A binder for this site on a response regulator from Saccharicrinis aurantiacus faces a mixed chemical problem. Tryptophans and isoleucines lie among acidic and basic side chains on helices and loops, so covering the nonpolar surface also means accommodating the charges beside it. All structures and binding effects here are computed estimates, still to be confirmed by experiment.

Target sequence: MKKVLIVEDAMDSRVAMSKVLSKFNIEVLEAENGREAWDIIIKHHPHLILMDVHIPEIDGLDILKEMKAEWIETPVVMLSGDESTTIRESCFILGAKQFINKPIRANDLKNIVNEYI

Starting nanobody: QVQLVESGGGLVQPGGSLRLSCAASGFTLGDYVVGWYRQAPGKQRELVARFFIGEEPYYADSVKGRFTISGDNAKNTVYLQMNSLKPEDTAVYYCNAIEAGSRLPSSKNKYWGQGTQVTVSS

This is the structural model for those sequences.
């Protein structure tokens, strides 16, 4: 069963995304900060990661950087409620597959799953 | 301090098998995510397989069905069984250990072995 990791500190947002994803034949993993996210990434090897740029402890850009340094090629879709062109470009330089402005909609999630799962 | 020593590399014909060992000291296998990486001449290092006790192992697509990673807690050792070897599997193979938990890798919680050469040639 394919695994999708959601990294989002806001519980309502995380639950909403998990509910939409639960309609697919996938296992949904959740992290509310970067420390949990990293631990899940190295132990469980998710097939897709949906990650907020701004998360506590270890931010999303640091996770991307470390994944690249550790040769982890899991596709990452970055989410941001407030973005600069610089942050967006940094995500892509560090290997993100997509960058989506929040709020992420159910159709966005469906399209992402269909593309990477 | 974690110390990792690889062994089991060598020269083998295409279609052959090798079993690599990574013997760890200074850590309990169950506390670390242990993996095998390889680097062929002129190429970037790539992750081959990763193992954490109690979890399903990860395999790169290029080795799925041919390679099996496993651990033996009693011997504090991780193995890579490599079957149906191909010339493109030729590389230096490294084992690596990253402390499980909430920290990003650093020199204090991530360790590499010295590598073992695998050559697949007729």

Numbering is sequential along each chain, not by an antibody scheme. Substitutions are always in the binder, and each candidate is built on and compared with the working design, the best so far.

The first candidate combines R50Y in CDR2 with L104W in CDR3. R50 rests against target H45, and L104 against target W38, I58 and E66. The pair is predicted to render the binder far less sticky toward the target. No reliable pose emerges; the new rings may be too bulky, but their effects cannot be separated.

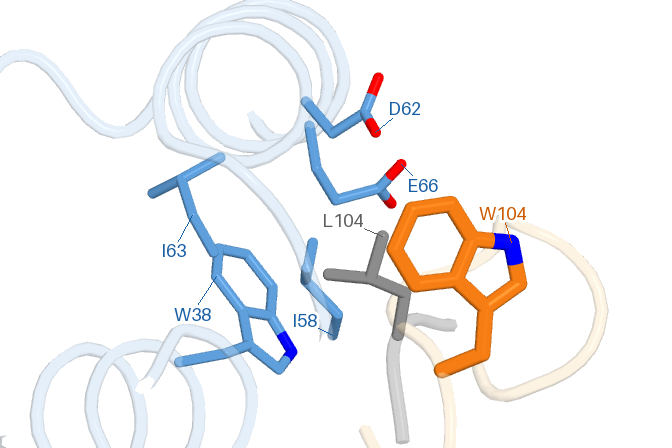
L104W beside target W38, I58, D62, I63 and E66, with the old side chain gray, the new one orange and target residues blue. Dashes in these pictures mark polar contacts in a single prediction; some don't hold up in repeat predictions, and the text doesn't count them.

G101I and P105R both alter CDR3, where the G101 backbone hydrogen-bonds to target D39 and P105 lies against target W38, E66 and E70. This variant is expected to bind much worse. Its placement is uncertain, perhaps because replacing a glycine and a proline together reshapes the loop.

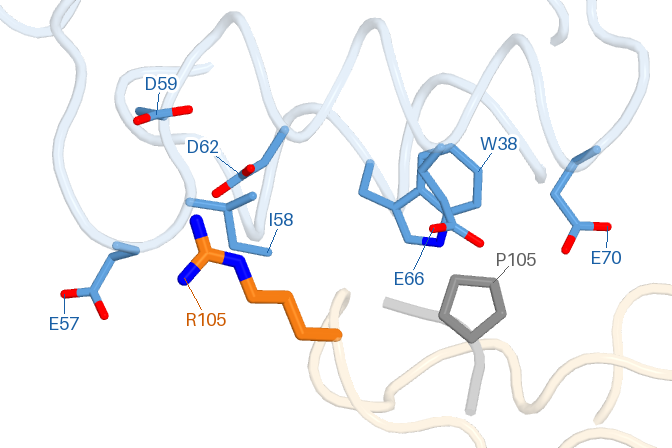
P105R laid onto the earlier design's pose, near target W38, D62, E66 and E70.

V33A shortens a CDR1 side chain touching target I42, while E55V replaces a CDR2 glutamate that contacts and hydrogen-bonds to target H44. The computed effect on binding is favorable, and both substitutions enter the working design. A33 still meets I42, and V55 meets H44 without the hydrogen bond. Binder R50 and I98 now reach target I42 and binder L47 reaches target H45, although binder R45 loses its backbone hydrogen bond to target W71. Smaller side chains may let the surfaces settle closer, but neither substitution can be credited alone.

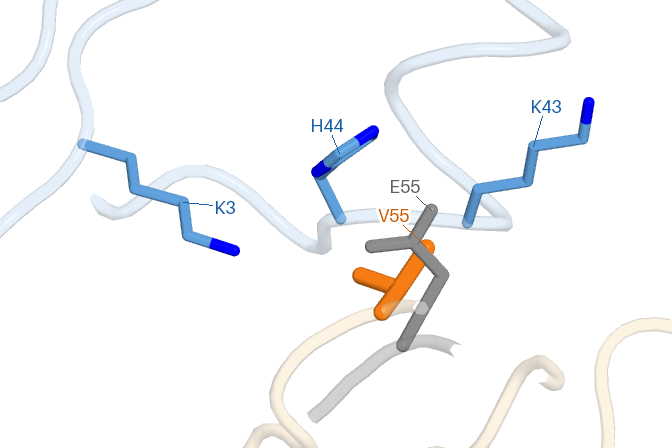
E55V beside target K3, K43 and H44.

G101Y puts a large ring on the CDR3 residue whose backbone bonds to target D39. In the model, it renders the binder much less sticky. No dependable pose is found, suggesting that the loop, as it stands, accommodates tyrosine poorly.

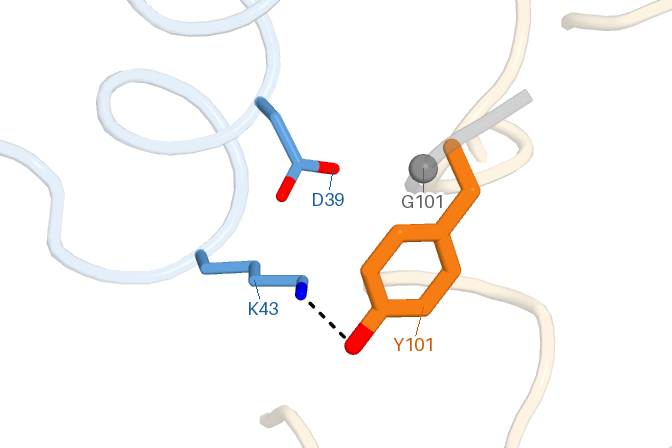
G101Y beside target D39 and K43.

R50K and Y58I change CDR2 residues lying against target I42 and H45, respectively. The variant is predicted to bind far worse. K50 only grazes target I42, K43 and H45, the isoleucine at 58 still meets H45, and binder Y37 loses a hydrogen bond to the target E70 backbone. Keeping the charge at 50 and a nonpolar group at 58 seems insufficient without the original flat shapes.

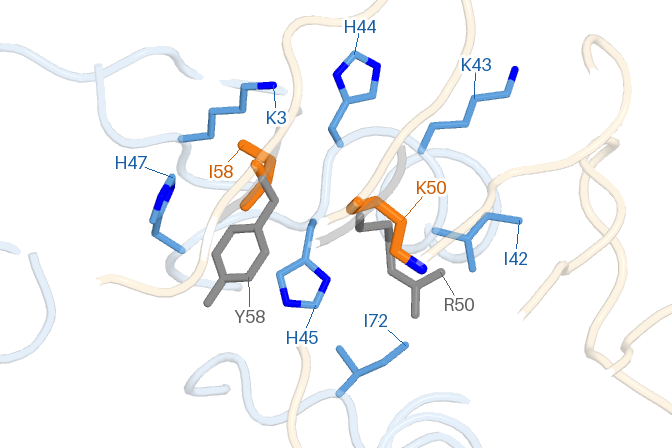
Y58I and R50K near target I42, K43, H44 and H45.

A33P replaces the CDR1 alanine next to target I42. The expected effect on binding is unfavorable. Proline keeps that contact and adds target K43, so the contacts do not explain the loss; its backbone constraint may.

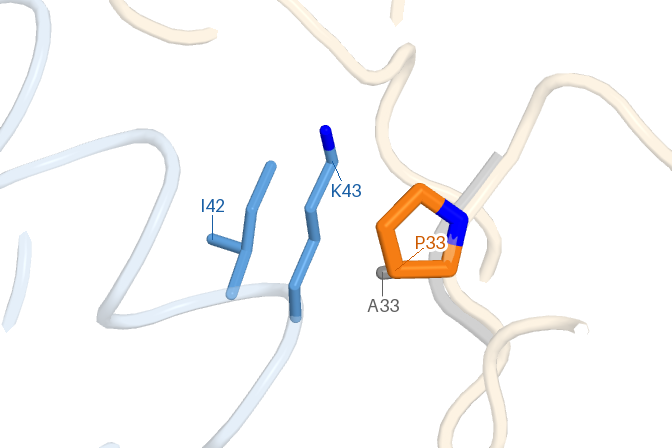
A33P beside target I42 and K43.

R103G removes a CDR3 side chain that only brushes target R35 and W38. It is predicted to make the binder stickier and joins the working design. The G103 backbone hydrogen-bonds to target W38. Glycine plausibly frees the loop to adjust while removing a positive charge near target R35.

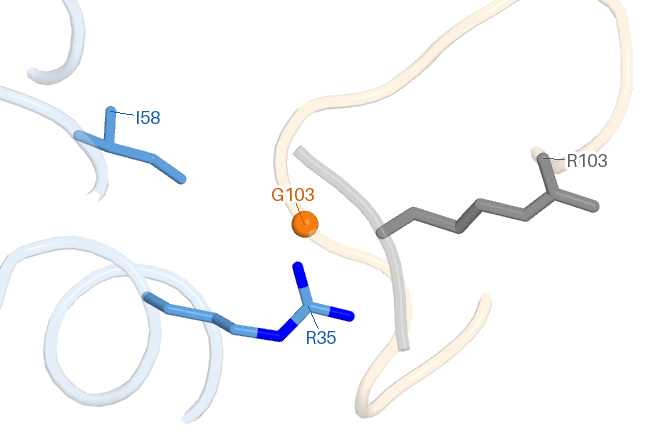
R103G near target R35 and I58.

Y58K exchanges the CDR2 ring on target H45 for a flexible, charged chain. This variant is computed to bind much worse. It has no trustworthy pose, consistent with the histidine favoring an aromatic partner.

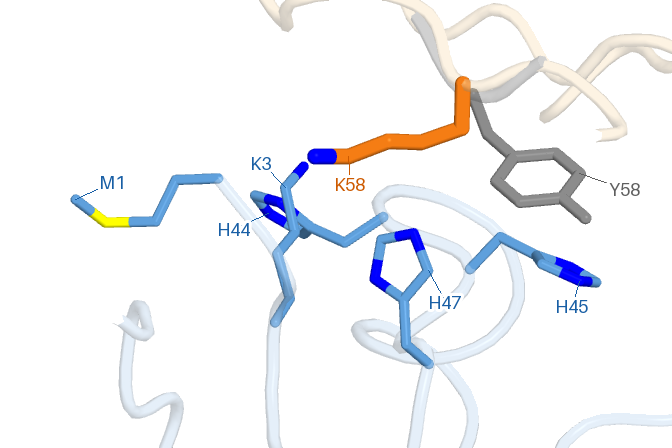
Y58K laid onto the earlier design's pose, near target K3, H44, H45 and H47.

R50Y is next paired with I98L in CDR3. Both original residues touch target I42, and I98 also touches target E70. The predicted effect is strongly unfavorable, with no well-defined complex. Both candidates carrying Y50 behave this way, which casts suspicion on that tyrosine without isolating it.

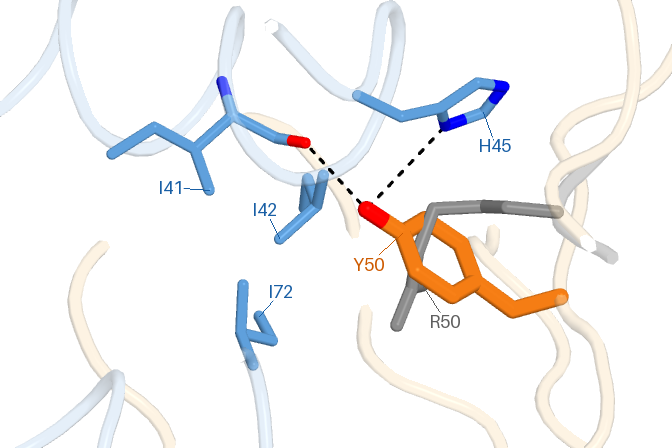
R50Y near target I41, I42, H45 and I72.

V55Y enlarges the CDR2 residue on target H44, and K110N replaces the CDR3 lysine salt-bridged to target E70. Together they are expected to leave the binder less sticky. Y55 spans target K43 and H44, N110 hydrogen-bonds to E70, and the bond from binder G103 to target W38 disappears. Trading a charge pair for a neutral bond may contribute.

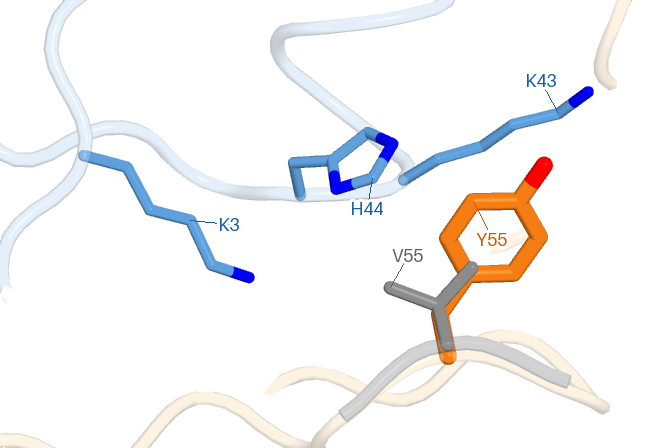
V55Y beside target K3, K43 and H44.

V55E restores the starting glutamate at target H44, while G101V replaces the glycine whose backbone now bonds to target R35 and D39. The variant is predicted to bind far worse. E55 regains its hydrogen bond to H44, but V101 loses both backbone bonds and only skims the target. Branching close to the backbone may distort CDR3, though the reversal at 55 could share the cost.

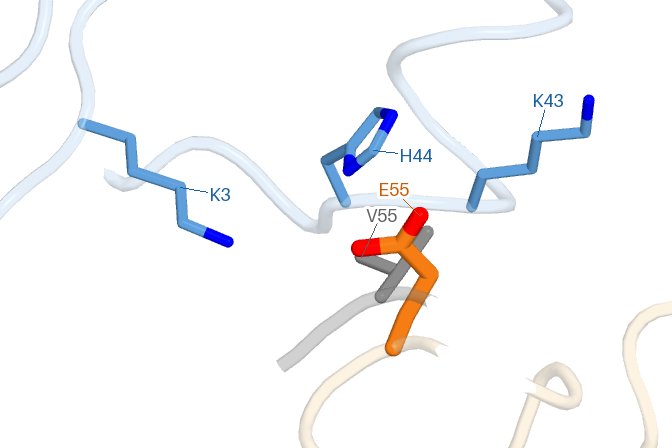
V55E beside target K3, K43 and H44.

N96S and P105S introduce serines into CDR3, where N96 lightly touches target E70 and P105 covers target W38, E66 and E70. The computed effect on binding is strongly unfavorable. Neither serine holds a lasting contact, and binder L47 and G103 lose theirs with target H45 and W38. Proline probably supplies both loop shape and nonpolar surface that serine lacks.

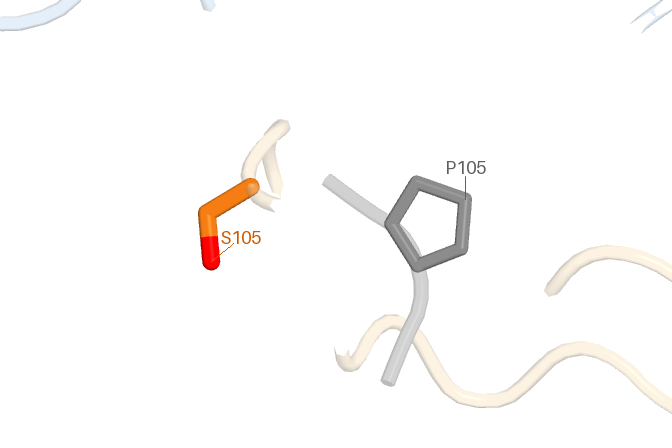
P105S, with the old binder laid onto the new pose and no target residue close enough to draw.

F52Q replaces the CDR2 ring against target K43, and I98L rearranges the side chain touching target I42 and E70. In the model, they render the binder far less sticky. Q52 makes only glancing contact, L98 retains E70 alone, and binder A33 also leaves target I42. Poorer coverage of that isoleucine and of the lysine's hydrocarbon stem is a plausible cause.

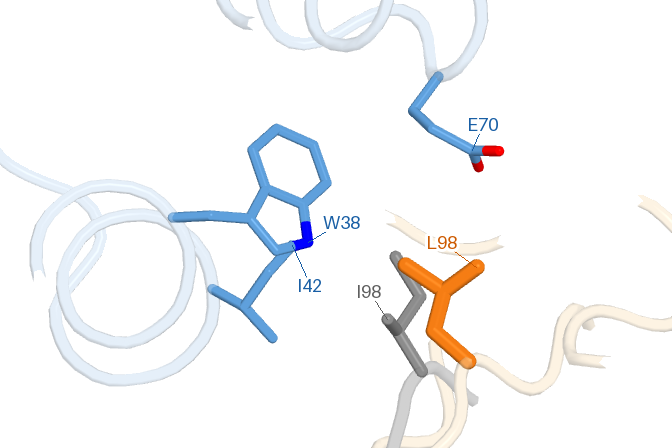
I98L near target W38, I42 and E70.

F52Y adds a hydroxyl to the ring on target K43, while A100L enlarges a CDR3 residue at the edge of target D39, I42 and K43. This variant is expected to bind worse. Y52 keeps its contact and L100 engages those neighbors more fully, but binder A33 and I98 lose target I42. The leucine may displace existing contacts as it makes its own.

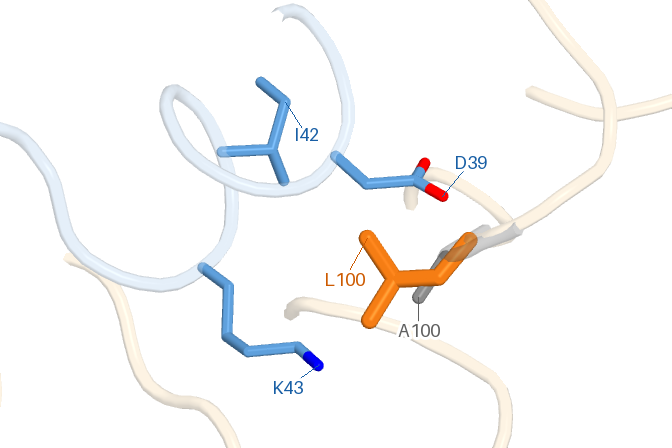
A100L beside target D39, I42 and K43.

V55Q alters the contact with target H44, and G101E adds an acid where the backbone bonds to target R35 and D39. The predicted effect is roughly neutral, so the working design stands. Q55 hydrogen-bonds to H44 and also touches target K43. E101 keeps the backbone bond to D39 and forms a salt bridge with K43, but repulsion from D39 may offset that gain.

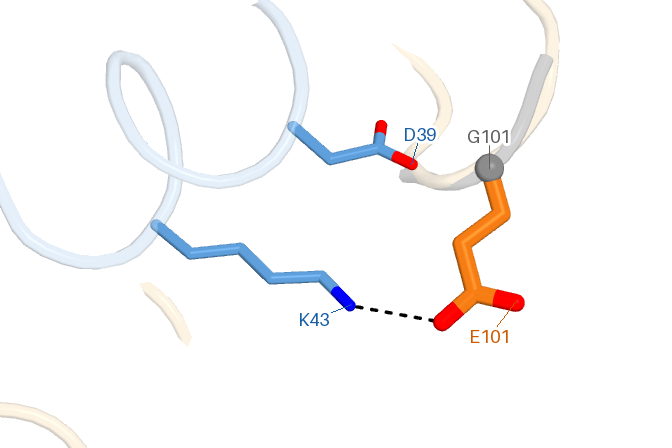
G101E beside target D39 and K43.

G101Y returns, now in the design containing G103, replacing the glycine bonded to target R35 and D39. It is computed to leave the binder about as sticky as before and is not retained. Y101 keeps the D39 backbone bond, lies against target D39 and K43, and hydrogen-bonds to K43, while the bonds to target R35 and W38 are lost. Only R103G distinguishes this from the earlier G101Y candidate, so glycine at 103 apparently lets the loop accept the ring.

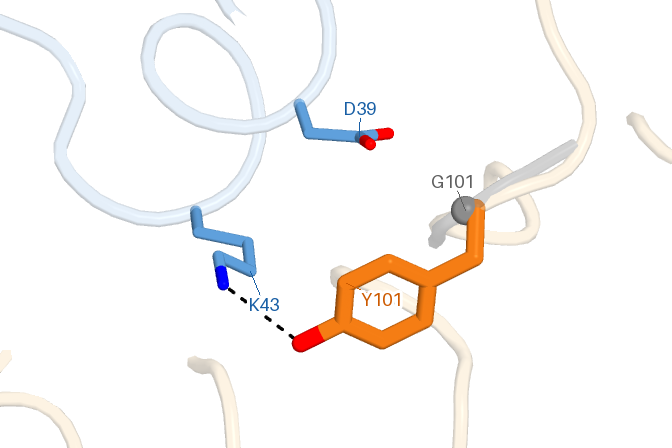
G101Y beside target D39 and K43.

Y58F removes the hydroxyl from the CDR2 ring on target H45. The variant is predicted to bind about equally well, and Y58 stays. F58 preserves the contact, suggesting that the ring matters more than the hydroxyl.

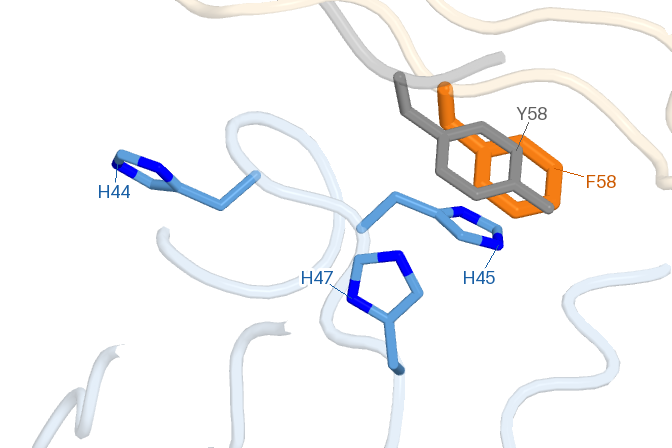
Y58F beside target H44, H45 and H47.

D31T changes a CDR1 residue with no persistent target contact, and G101Y again replaces the glycine bonded to target R35 and D39. The expected effect on binding is favorable, and both are carried forward. Y101 engages target D39 and K43 as before, binder A100 settles against K43, and binder G103 loses its bond to target W38. Because G101Y alone is neutral, D31T appears to make the difference in this setting. T31 has no lasting contact either, so any benefit is presumably indirect.

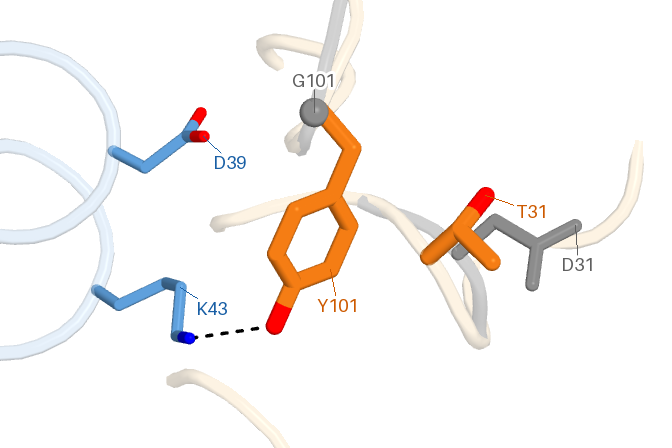
G101Y and D31T, shown with target D39 and K43.

S102T and P105L modify CDR3, where S102 grazes target R35 and D39 and P105 rests on target W38, E66 and E70. They are predicted to render the binder much less sticky and are set aside. T102 only brushes R35, L105 makes no sustained contact, and binder Y101 no longer lies against target D39. A nonpolar side chain seemingly cannot stand in for proline's constraint, although S102T may contribute.

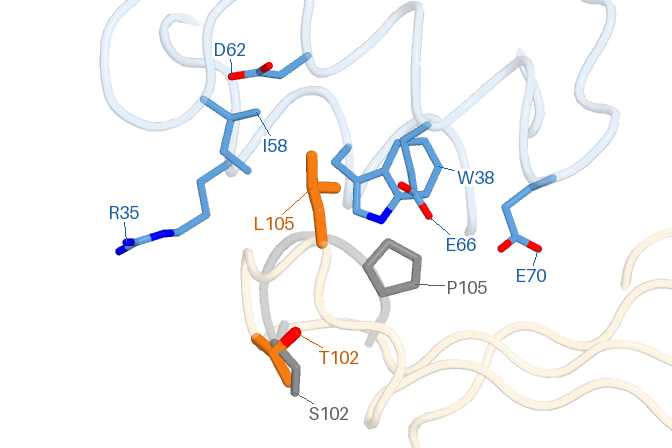
P105L and S102T near target R35, W38, I58, D62, E66 and E70.

The best design overall carries D31T, V33A, E55V, G101Y and R103G. It is predicted to bind far better than the start, with a confidently modelled interface, although binder K64 sits near the like charge of target K2.

Final sequence: QVQLVESGGGLVQPGGSLRLSCAASGFTLGTYAVGWYRQAPGKQRELVARFFIGVEPYYADSVKGRFTISGDNAKNTVYLQMNSLKPEDTAVYYCNAIEAYSGLPSSKNKYWGQGTQVTVSS

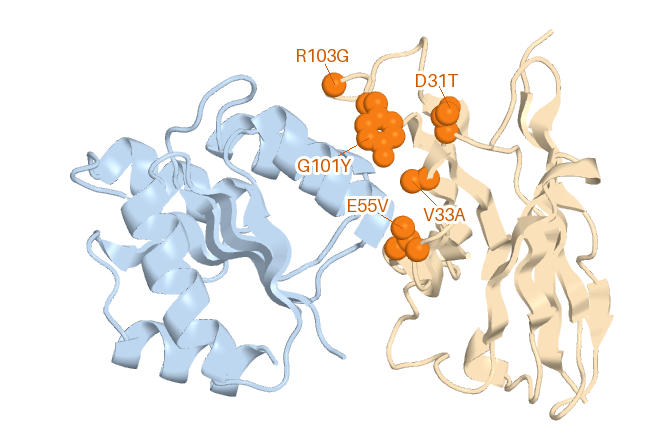
The whole final complex, with the target pale blue, the binder pale orange and side chains that differ from the start as orange spheres.

For this target, the predictions favor close nonpolar coverage supported by well-placed polar contacts. Binder L104 and P105 cover the patch around target W38 and E66, while small A33, R50 and branched I98 surround target I42. Target H45 suits an aromatic ring at binder 58, target K43 suits F52, and target H44 is met by V55. Framework Y37, R45 and W112 contact target W71, though none is varied here. The favored polar contacts are the salt bridge from binder K110 to target E70 and the backbone bond from binder 101 to target D39. Glycine is preferred at 103, and tyrosine at 101 is favorable only alongside G103 and T31.

The predictions argue against proline at 33, lysine at 58 and tyrosine at 101 while R103 remains. On the weaker evidence of paired substitutions, they also discourage replacing R50, F52, I98 or P105, enlarging 100 or 104, and placing valine or isoleucine at 101.